Tuning a minibinder against a short-chain dehydrogenase

The target is an NAD(P)-dependent dehydrogenase of the short-subunit alcohol dehydrogenase family, from Amycolatopsis jiangsuensis.

Target sequence: MRAQLEVNVVGLVATTQAFLPAIRAGGGRVVMISSTAGRVATPFLGAYSASKFAVEVLSDTLRQELRPWGVPVVIVEPGSFTSRNRAGTETAVRADRTSLSADAESRYGAALDAFLEFGRKTEARAGDPARVAEVVERALTTSRPRVRYLVGADSRVTVALSRLLPTGAMDALLTRAVGLPRRAGARP

Starting minibinder, 87 residues: MSDFSVEFIRVSPYARVLIIEIDDKSLIRKVLSKFFDFIKESKGDSFSFSDILIIYYKDKEKLNLAIAYFNADDEIFEKFSRLLRSS

Predicted structure:
């Protein structure tokens, strides 16, 4: 949790504060890169998702504060696994897993395996640098930029479902998507 | 060839910022594509866009693109700065 907040939240605040005088004096735009994890919480991404929800809030607040200067603040939202360090995530999960008691391993080990496999399968083309660069360039140069740009079909579908489904249905969908069992301790 | 004036600053232990002065808005896509390709190649499977903040501003008729990368070491920005200066 702290490391995620230090990188994604504290670094963002420090950077925006450092550049506010220049932005106000000369005009400009701010583009923050968030994630679908800042729109939809998923199992095993709690700390990352919390930091990205904070980025969404800070971006909205800054947009309001910069409105008198006519400075747009735009959020670009790639998919969660495209906006996350998969190898670092696997390393952290494996390290945490080696510290689990035998009882905890028995209850959650299969779900952790399924989560890692889900991450590999969804680490798809949504991370295309050319696609993200195109969206960011549009956000910086378009005369009337949108407040938010979702990047990738998976991101658009996930956020759309989160708005349309009741919480229980969305929980069921997300837990099935990452392979979380209905009962703890279940083994194949 | 394109001419990029580049400055590197640190604003916190987690926030390094590359300030790129550009002559024209048409260069924004080129710079962003080069940066994102470079970071993806440098990070491989661990690449993430979500560690990046971009600020565009004008200072005395000069256009500036400030790219912050929160989860980077100085080596990544130093290599990219050299790439831009040599182009």
């Amino acid at each position: 949790m702290r490391a995620q907040l230090e990188v994604n939240v504290v670094g963002l605040v420090a950077t925006t504060q450092a550049f506010l005088p220049a932005i106000r004096a000369g005009g400009g735009r701010v583009v923050m890169i968030s994630s679908t994890a800042g729109r939809v919480a998923t199992p095993f991404l709690g700390a990352y998702s919390a930091s990205k929800f904070a980025v969404e809030v800070l971006s909205d607040t800054l947009r309001q504060e910069l409105r008198p200067w006519g400075v747009p603040v735009v959020i670009v939202e790639p998919g969660s696994f495209t906006s996350r360090n998969r190898a670092g995530t696997e390393t952290a999960v494996r390290a945490d897993r080696t510290s689990l008691s035998a009882d905890a391993e028995s209850r959650y080990g299969a779900a952790l395996d399924a989560f890692l496999e889900f991450g590999r399968k969804t680490e798809a083309r949504a991370g295309d640098p050319a696609r993200v660069a195109e969206v960011v360039e549009r956000a910086l140069t378009t005369s009337r930029p949108r407040v938010r740009y979702l990047v990738g079909a998976d991101s658009r579908v996930t956020v759309a479902l989160s708005r349309l489904l009741p919480t229980g249905a969305m929980d069921a969908l997300l837990t099935r998507a990452v392979g979380l069992p209905r009962r703890a301790g279940a083994r194949p | 060839m394109s001419d990029f004036s580049v400055e590197f600053i640190r604003v916190s232990p987690y926030a390094r910022v590359l300030i790129i002065e550009i002559d024209d808005k048409s260069l924004i896509r080129k710079v962003l594509s080069k940066f994102f390709d470079f970071i993806k190649e440098s990070k491989g499977d661990s690449f993430s866009f979500s560690d990046i903040l971009i600020i565009y501003y004008k200072d005395k008729e000069k256009l500036n693109l400030a790219i912050a990368y929160f989860n980077a070491d100085d080596e990544i920005f130093e290599k990219f700065s050299r790439l831009l200066r040599s182009s």

The site is the target strand R29 to I33 and the helices beside it, one carrying T15 and F19, another A133, V136 and E137. The binder pairs its third strand with the target strand, covers the F19 helix with its sheet and lays its first helix along the other. All structures and effects here come from modelling, so they are plausible but untested predictions. Each design makes a swap in the template, the best binder so far, and is compared with it.

I52L starts in the binder's third strand, where I52 rests against target I33 and shares a backbone hydrogen bond with it. The modelled interaction is about as strong as before. Leucine loses the bond and only grazes I33, but the rest of the paired strand probably holds the binder in place.

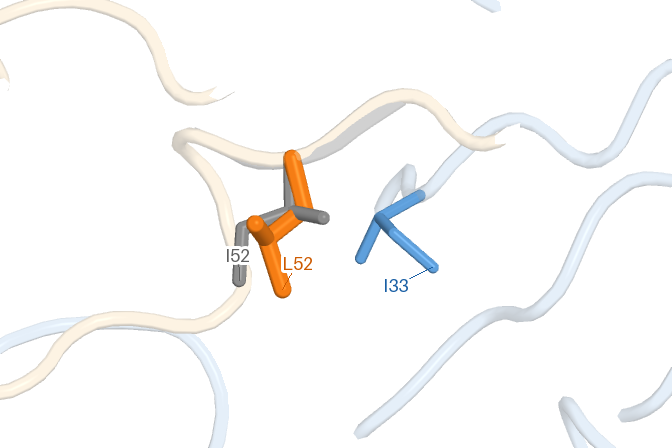
I52L beside target I33, with the old side chain gray, the new one orange and target residues blue. Throughout, dashed lines are the polar contacts of just the one model drawn; only those that persist from model to model count as bonds in the text.

A66R replaces a small fourth-strand residue that touches target F19. Predicted binding is essentially unchanged. Arginine still meets F19, presumably through the hydrocarbon part of its side chain, and its charge finds no partner on the target.

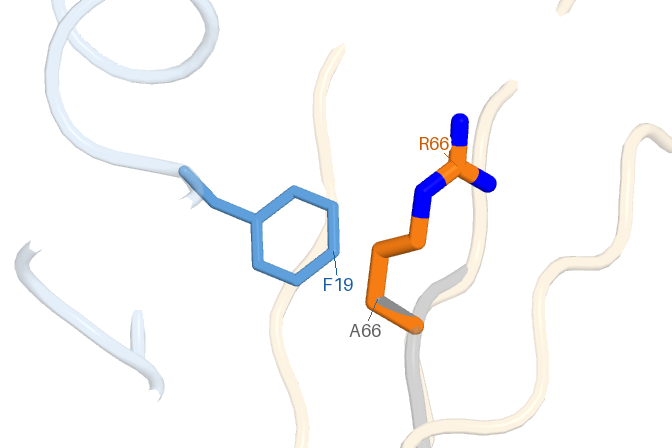
A66R next to target F19.

S33I alters the first helix, where binder S33 just brushes target A133. This design is expected to bind about as well as the template. The isoleucine reaches target A130, while binder L32 loses target E137, so the two effects may cancel.

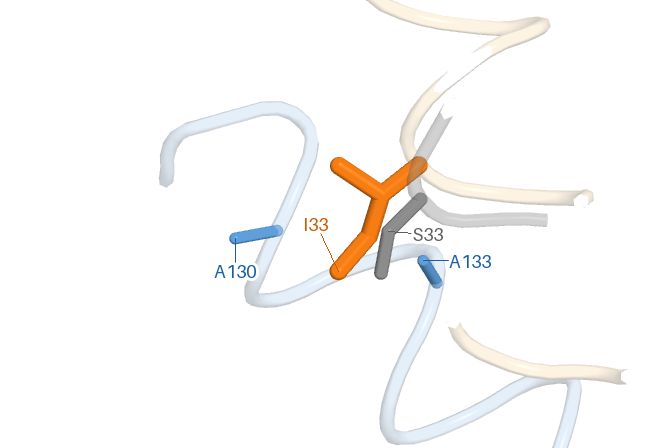
S33I with target A130 and A133.

Y57F removes the hydroxyl from a third-strand tyrosine lying against target F19 and A22. The modelled interaction holds steady. Phenylalanine keeps both contacts and adds target I23, suggesting that the ring does the work in this pose.

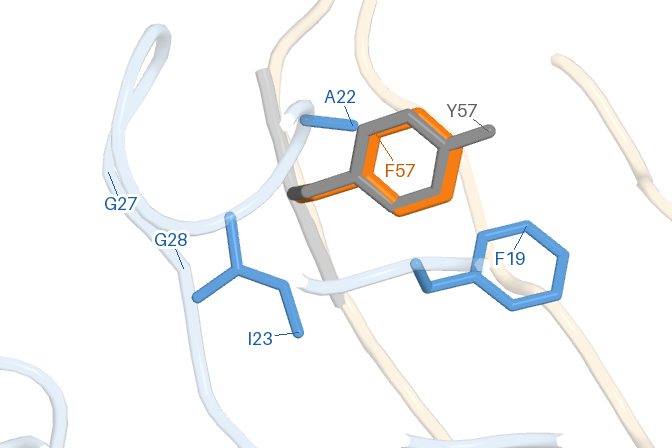
Y57F near target F19, A22 and I23.

I54L changes a third-strand residue whose contact is a backbone hydrogen bond to target V31. Expected strength stays level. Leucine keeps the bond and reaches target I33 and V136, but binder I28 and F36 each lose a helix contact, which looks like an even trade.

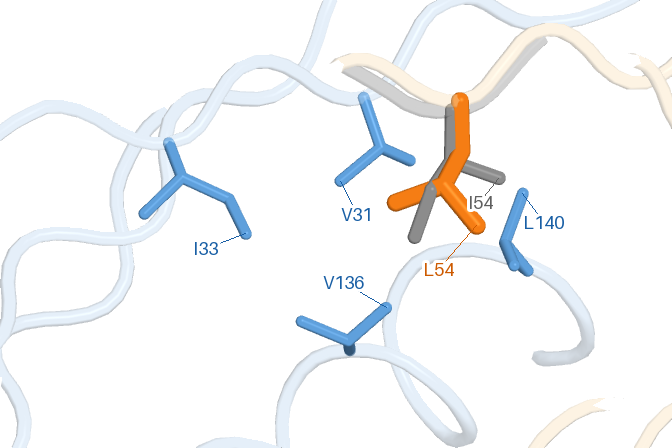
I54L among target V31, I33, V136 and L140.

A15H enlarges a second-strand alanine that sits against target G11. The design is expected to be neither a stronger nor a weaker binder. Histidine stays on G11 and hydrogen bonds to the backbone of target E6, perhaps only making up for the bonds it gives up with water.

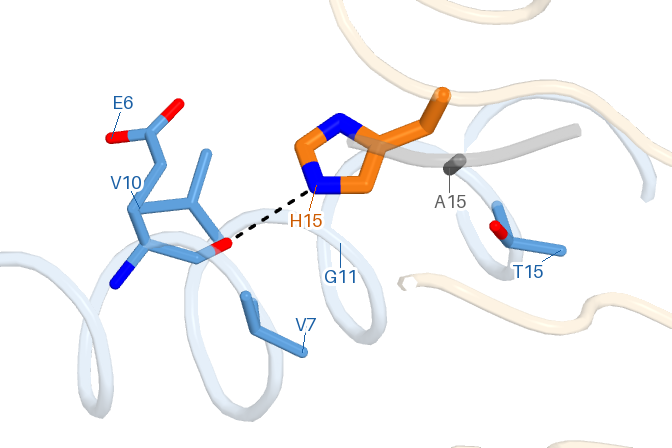
A15H near target E6 and G11.

L53P puts proline in the third strand, where leucine touches target T15 and M32. The modelled interaction hardly changes. Those contacts go, and the backbone bond to target I33 passes from binder I52 to P53. Proline usually disrupts strands, but this local rearrangement may accommodate it.

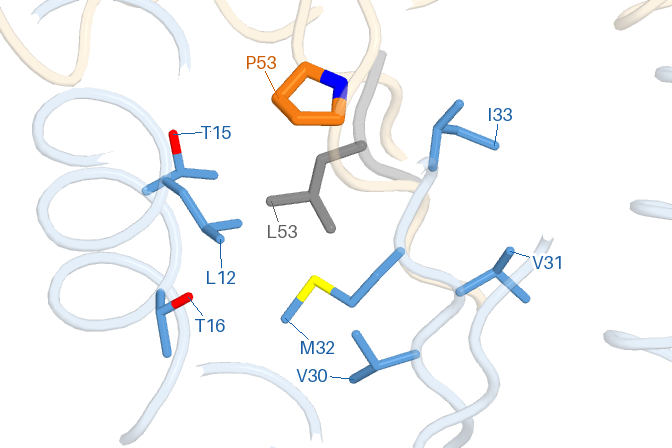
L53P with target T15, M32 and I33.

V11I adds a carbon to a first-strand valine touching target T15. There is no real change in predicted strength. Isoleucine spreads across target A14, T15, A18 and F19, so a longer list of neighbours does not by itself make a better design.

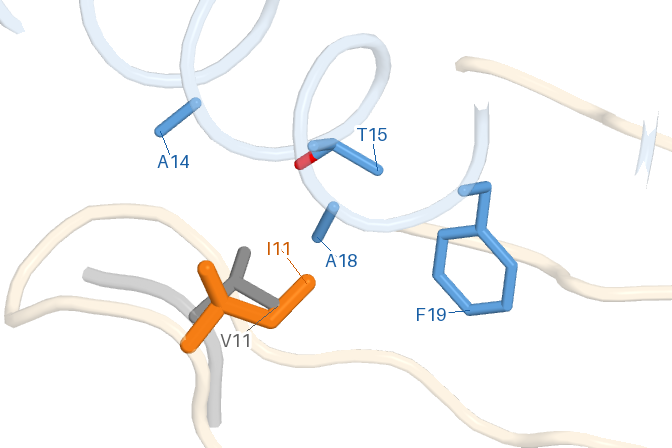
V11I against target A14, T15, A18 and F19.

I52V trims the isoleucine that lies against target I33 and bonds to its backbone. Modelled binding comes out much the same. Valine keeps the side-chain contact without the hydrogen bond. As with leucine, a modest aliphatic residue seems sufficient. The starting design is still the template.

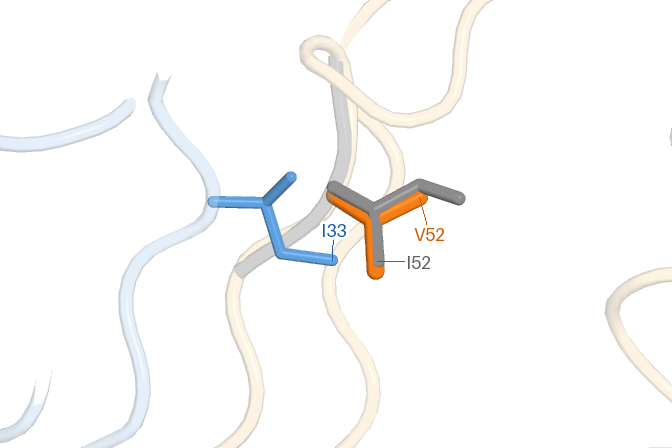
I52V beside target I33.

F47H is in a binder loop, where phenylalanine only skims target T82 and R84. This design is expected to be a stronger binder, and it becomes the template. Histidine makes no closer contact, so its own interactions don't explain the gain. Elsewhere, binder L32 picks up target A133, binder F36 target I33, and binder L53 target L12. A more polar loop may let the binder settle better.

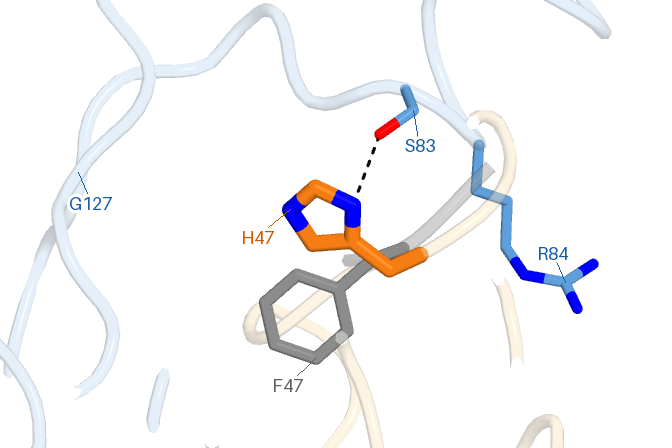
F47H near target S83, R84 and G127.

A15V returns to the alanine over target G11. The modelled interaction neither gains nor loses strength. Valine keeps that contact, while binder Y14 slips off target V7. Since histidine also fits, the position appears to have spare room without rewarding bulk.

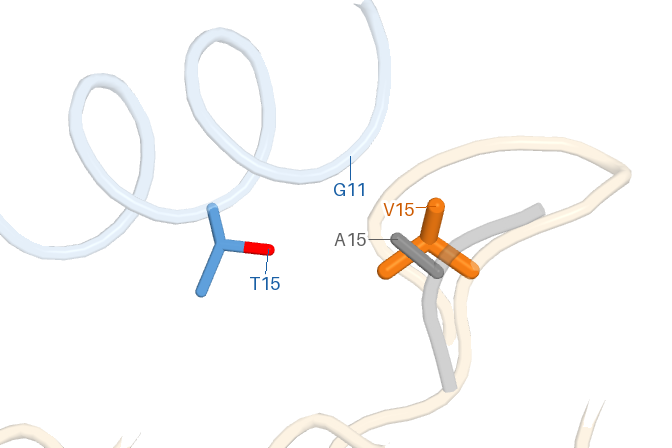
A15V with target G11 and T15.

H47D puts a negative charge in place of the loop histidine that lightly touches target T82 and R84. It is expected to bind much like the template. Aspartate makes no lasting target contact, even with R84 nearby. This suggests the earlier gain came from removing phenylalanine more than from anything particular to histidine. H47 stays.

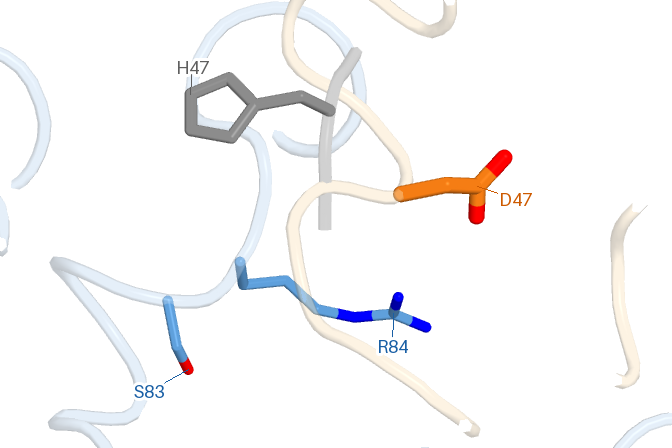
H47D near target S83 and R84.

Y56L alters a third-strand residue that shares a backbone hydrogen bond with target R29. Predicted strength is about the same. Leucine keeps the bond and touches target L140. The main chain, which both residues supply, is probably what matters here.

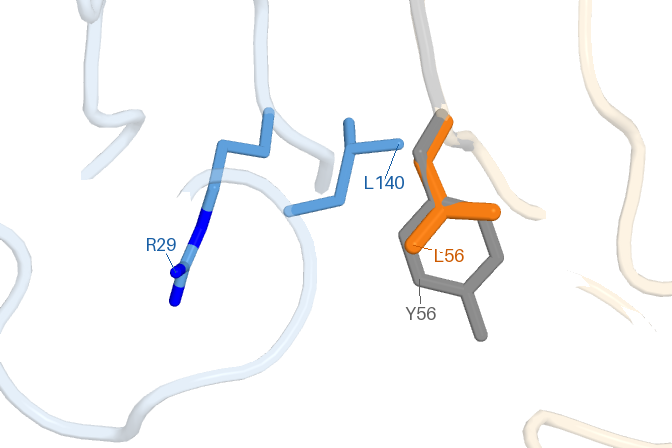
Y56L with target R29 and L140.

I52W brings a large ring to the position where isoleucine meets target I33 with both side chain and backbone. The modelled interaction gets weaker. Tryptophan hardly reaches I33, the hydrogen bond goes, and binder R29 and L32 lose target E134 and A133, respectively. Leucine and valine lost the same bond at no cost, so bulk is the likelier problem.

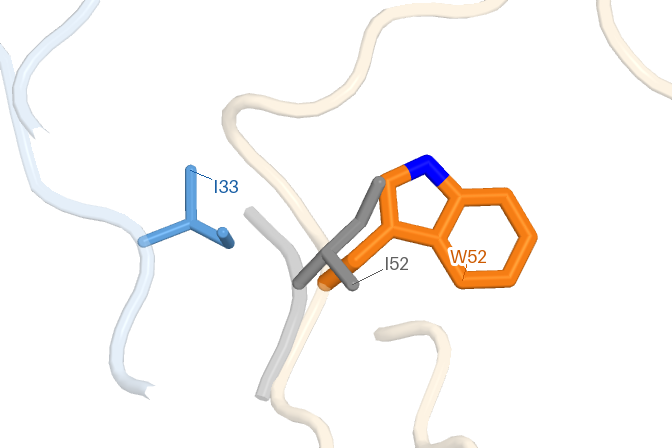
I52W beside target I33.

I28K changes a first-helix isoleucine resting against target E137. The result is expected to be a much weaker binder. Lysine forms no salt bridge with E137 and only brushes target L140 and T141. Binder R29 and L32 again lose E134 and A133, and binder I9 leaves target F19. A hydrophobic residue here probably helps seat the helix in a way a flexible, charged one cannot.

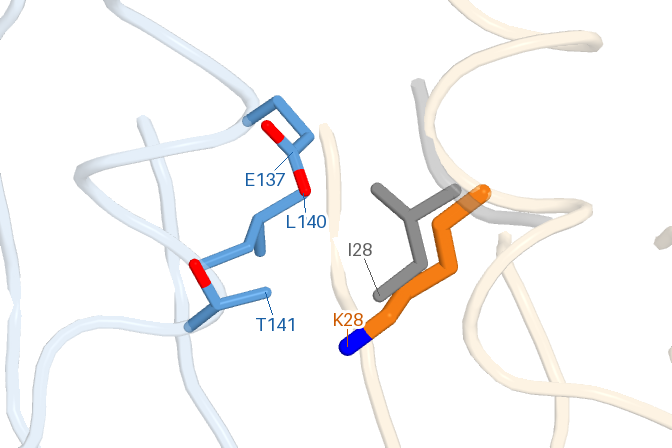
I28K with target E137, L140 and T141.

Y57F comes up again, now in the template carrying H47, where the tyrosine still lies against target F19 and A22. This time the modelled interaction gets far weaker. The binder shifts position, phenylalanine ends up at target G26, and binder V11 and A15 lose contacts along the F19 helix. Nothing in the contacts shows why the hydroxyl should matter now, but a swap that is neutral in one template need not be neutral in the next.

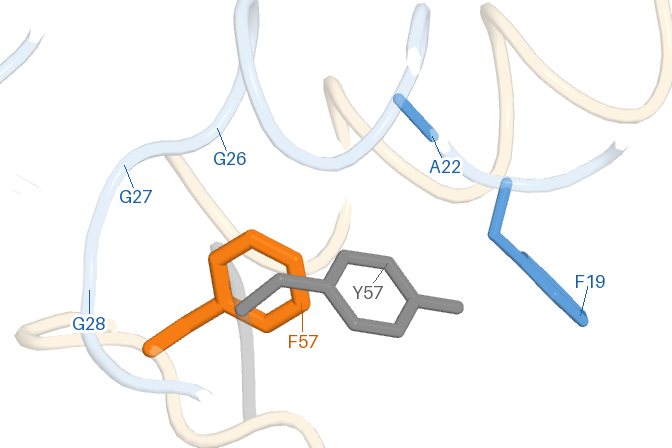
Y57F with target F19, A22 and G26.

V17Y enlarges a second-strand valine that touches target F19. The modelled interaction gets stronger, and this design takes over as the template. Tyrosine spans target T15 and F19, while binder A15 gains target A14 and binder F70 gains target M32. Binder I9 and V11 give up contacts on the same helix, so one broad ring may cover this surface better than several small side chains.

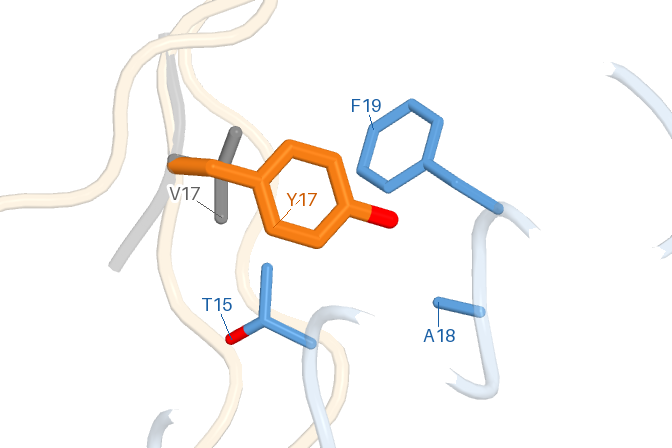
V17Y against target T15, A18 and F19.

L32H replaces a first-helix leucine nestled among target A133, V136 and E137. The design is expected to be a far weaker binder, and the model can no longer place it reliably. With no contacts to read, the likely explanation is that a polar ring suits this largely hydrophobic spot poorly and unseats the helix.

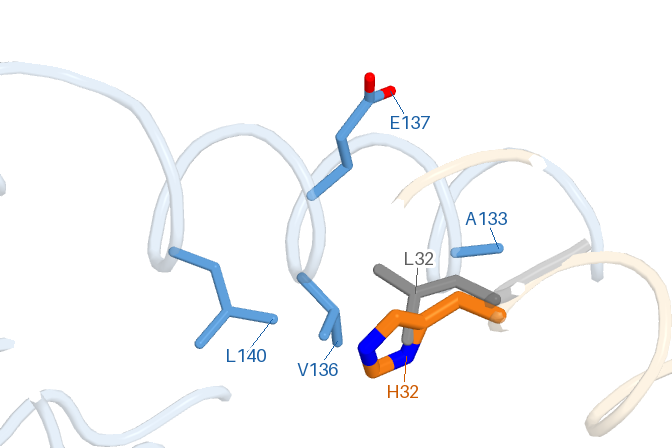
L32H with target A133, V136, E137 and L140.

The best design overall is the starting sequence with F47H/V17Y. It is expected to be a much stronger binder than the start, and its interface is modelled with confidence.

Final sequence: MSDFSVEFIRVSPYARYLIIEIDDKSLIRKVLSKFFDFIKESKGDSHSFSDILIIYYKDKEKLNLAIAYFNADDEIFEKFSRLLRSS

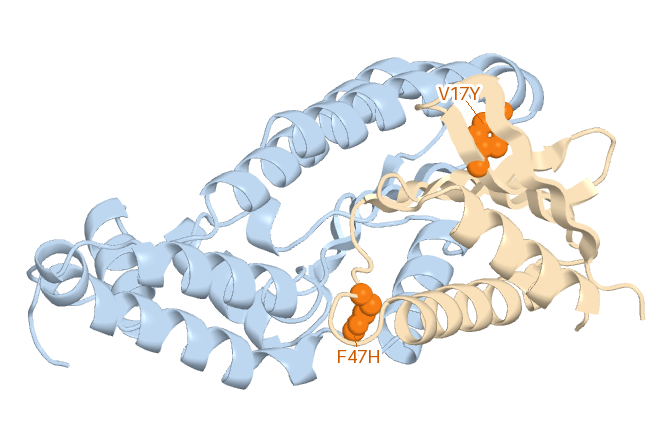
The final complex, with the target pale blue, the binder pale orange and the side chains that differ from the start as orange spheres.

The predictions favor a binder that pairs a strand with the target's and covers the helices on both sides with mostly hydrophobic residues. Binder positions 51 to 56 supply backbone bonds to target I33, V31 and R29, with D51 also forming a salt bridge to target K52. Binder position 52 is best kept aliphatic and no bigger than isoleucine or leucine. Around target F19, they favor tyrosine at binder position 17 and keeping it at 57, with binder I19 and I55 completing the patch.

Against the target helix from P129 to E137, the predictions favor hydrophobic residues at binder positions 28 and 32, accompanied by binder F36 and a salt bridge from binder R29 to target E137. Loop position 47 does better with a polar residue than with phenylalanine, while positions 11, 15, 33 and 66 tolerate larger side chains without benefit. The swaps to avoid are lysine at 28, histidine at 32, tryptophan at 52 and, once H47 is present, phenylalanine at 57.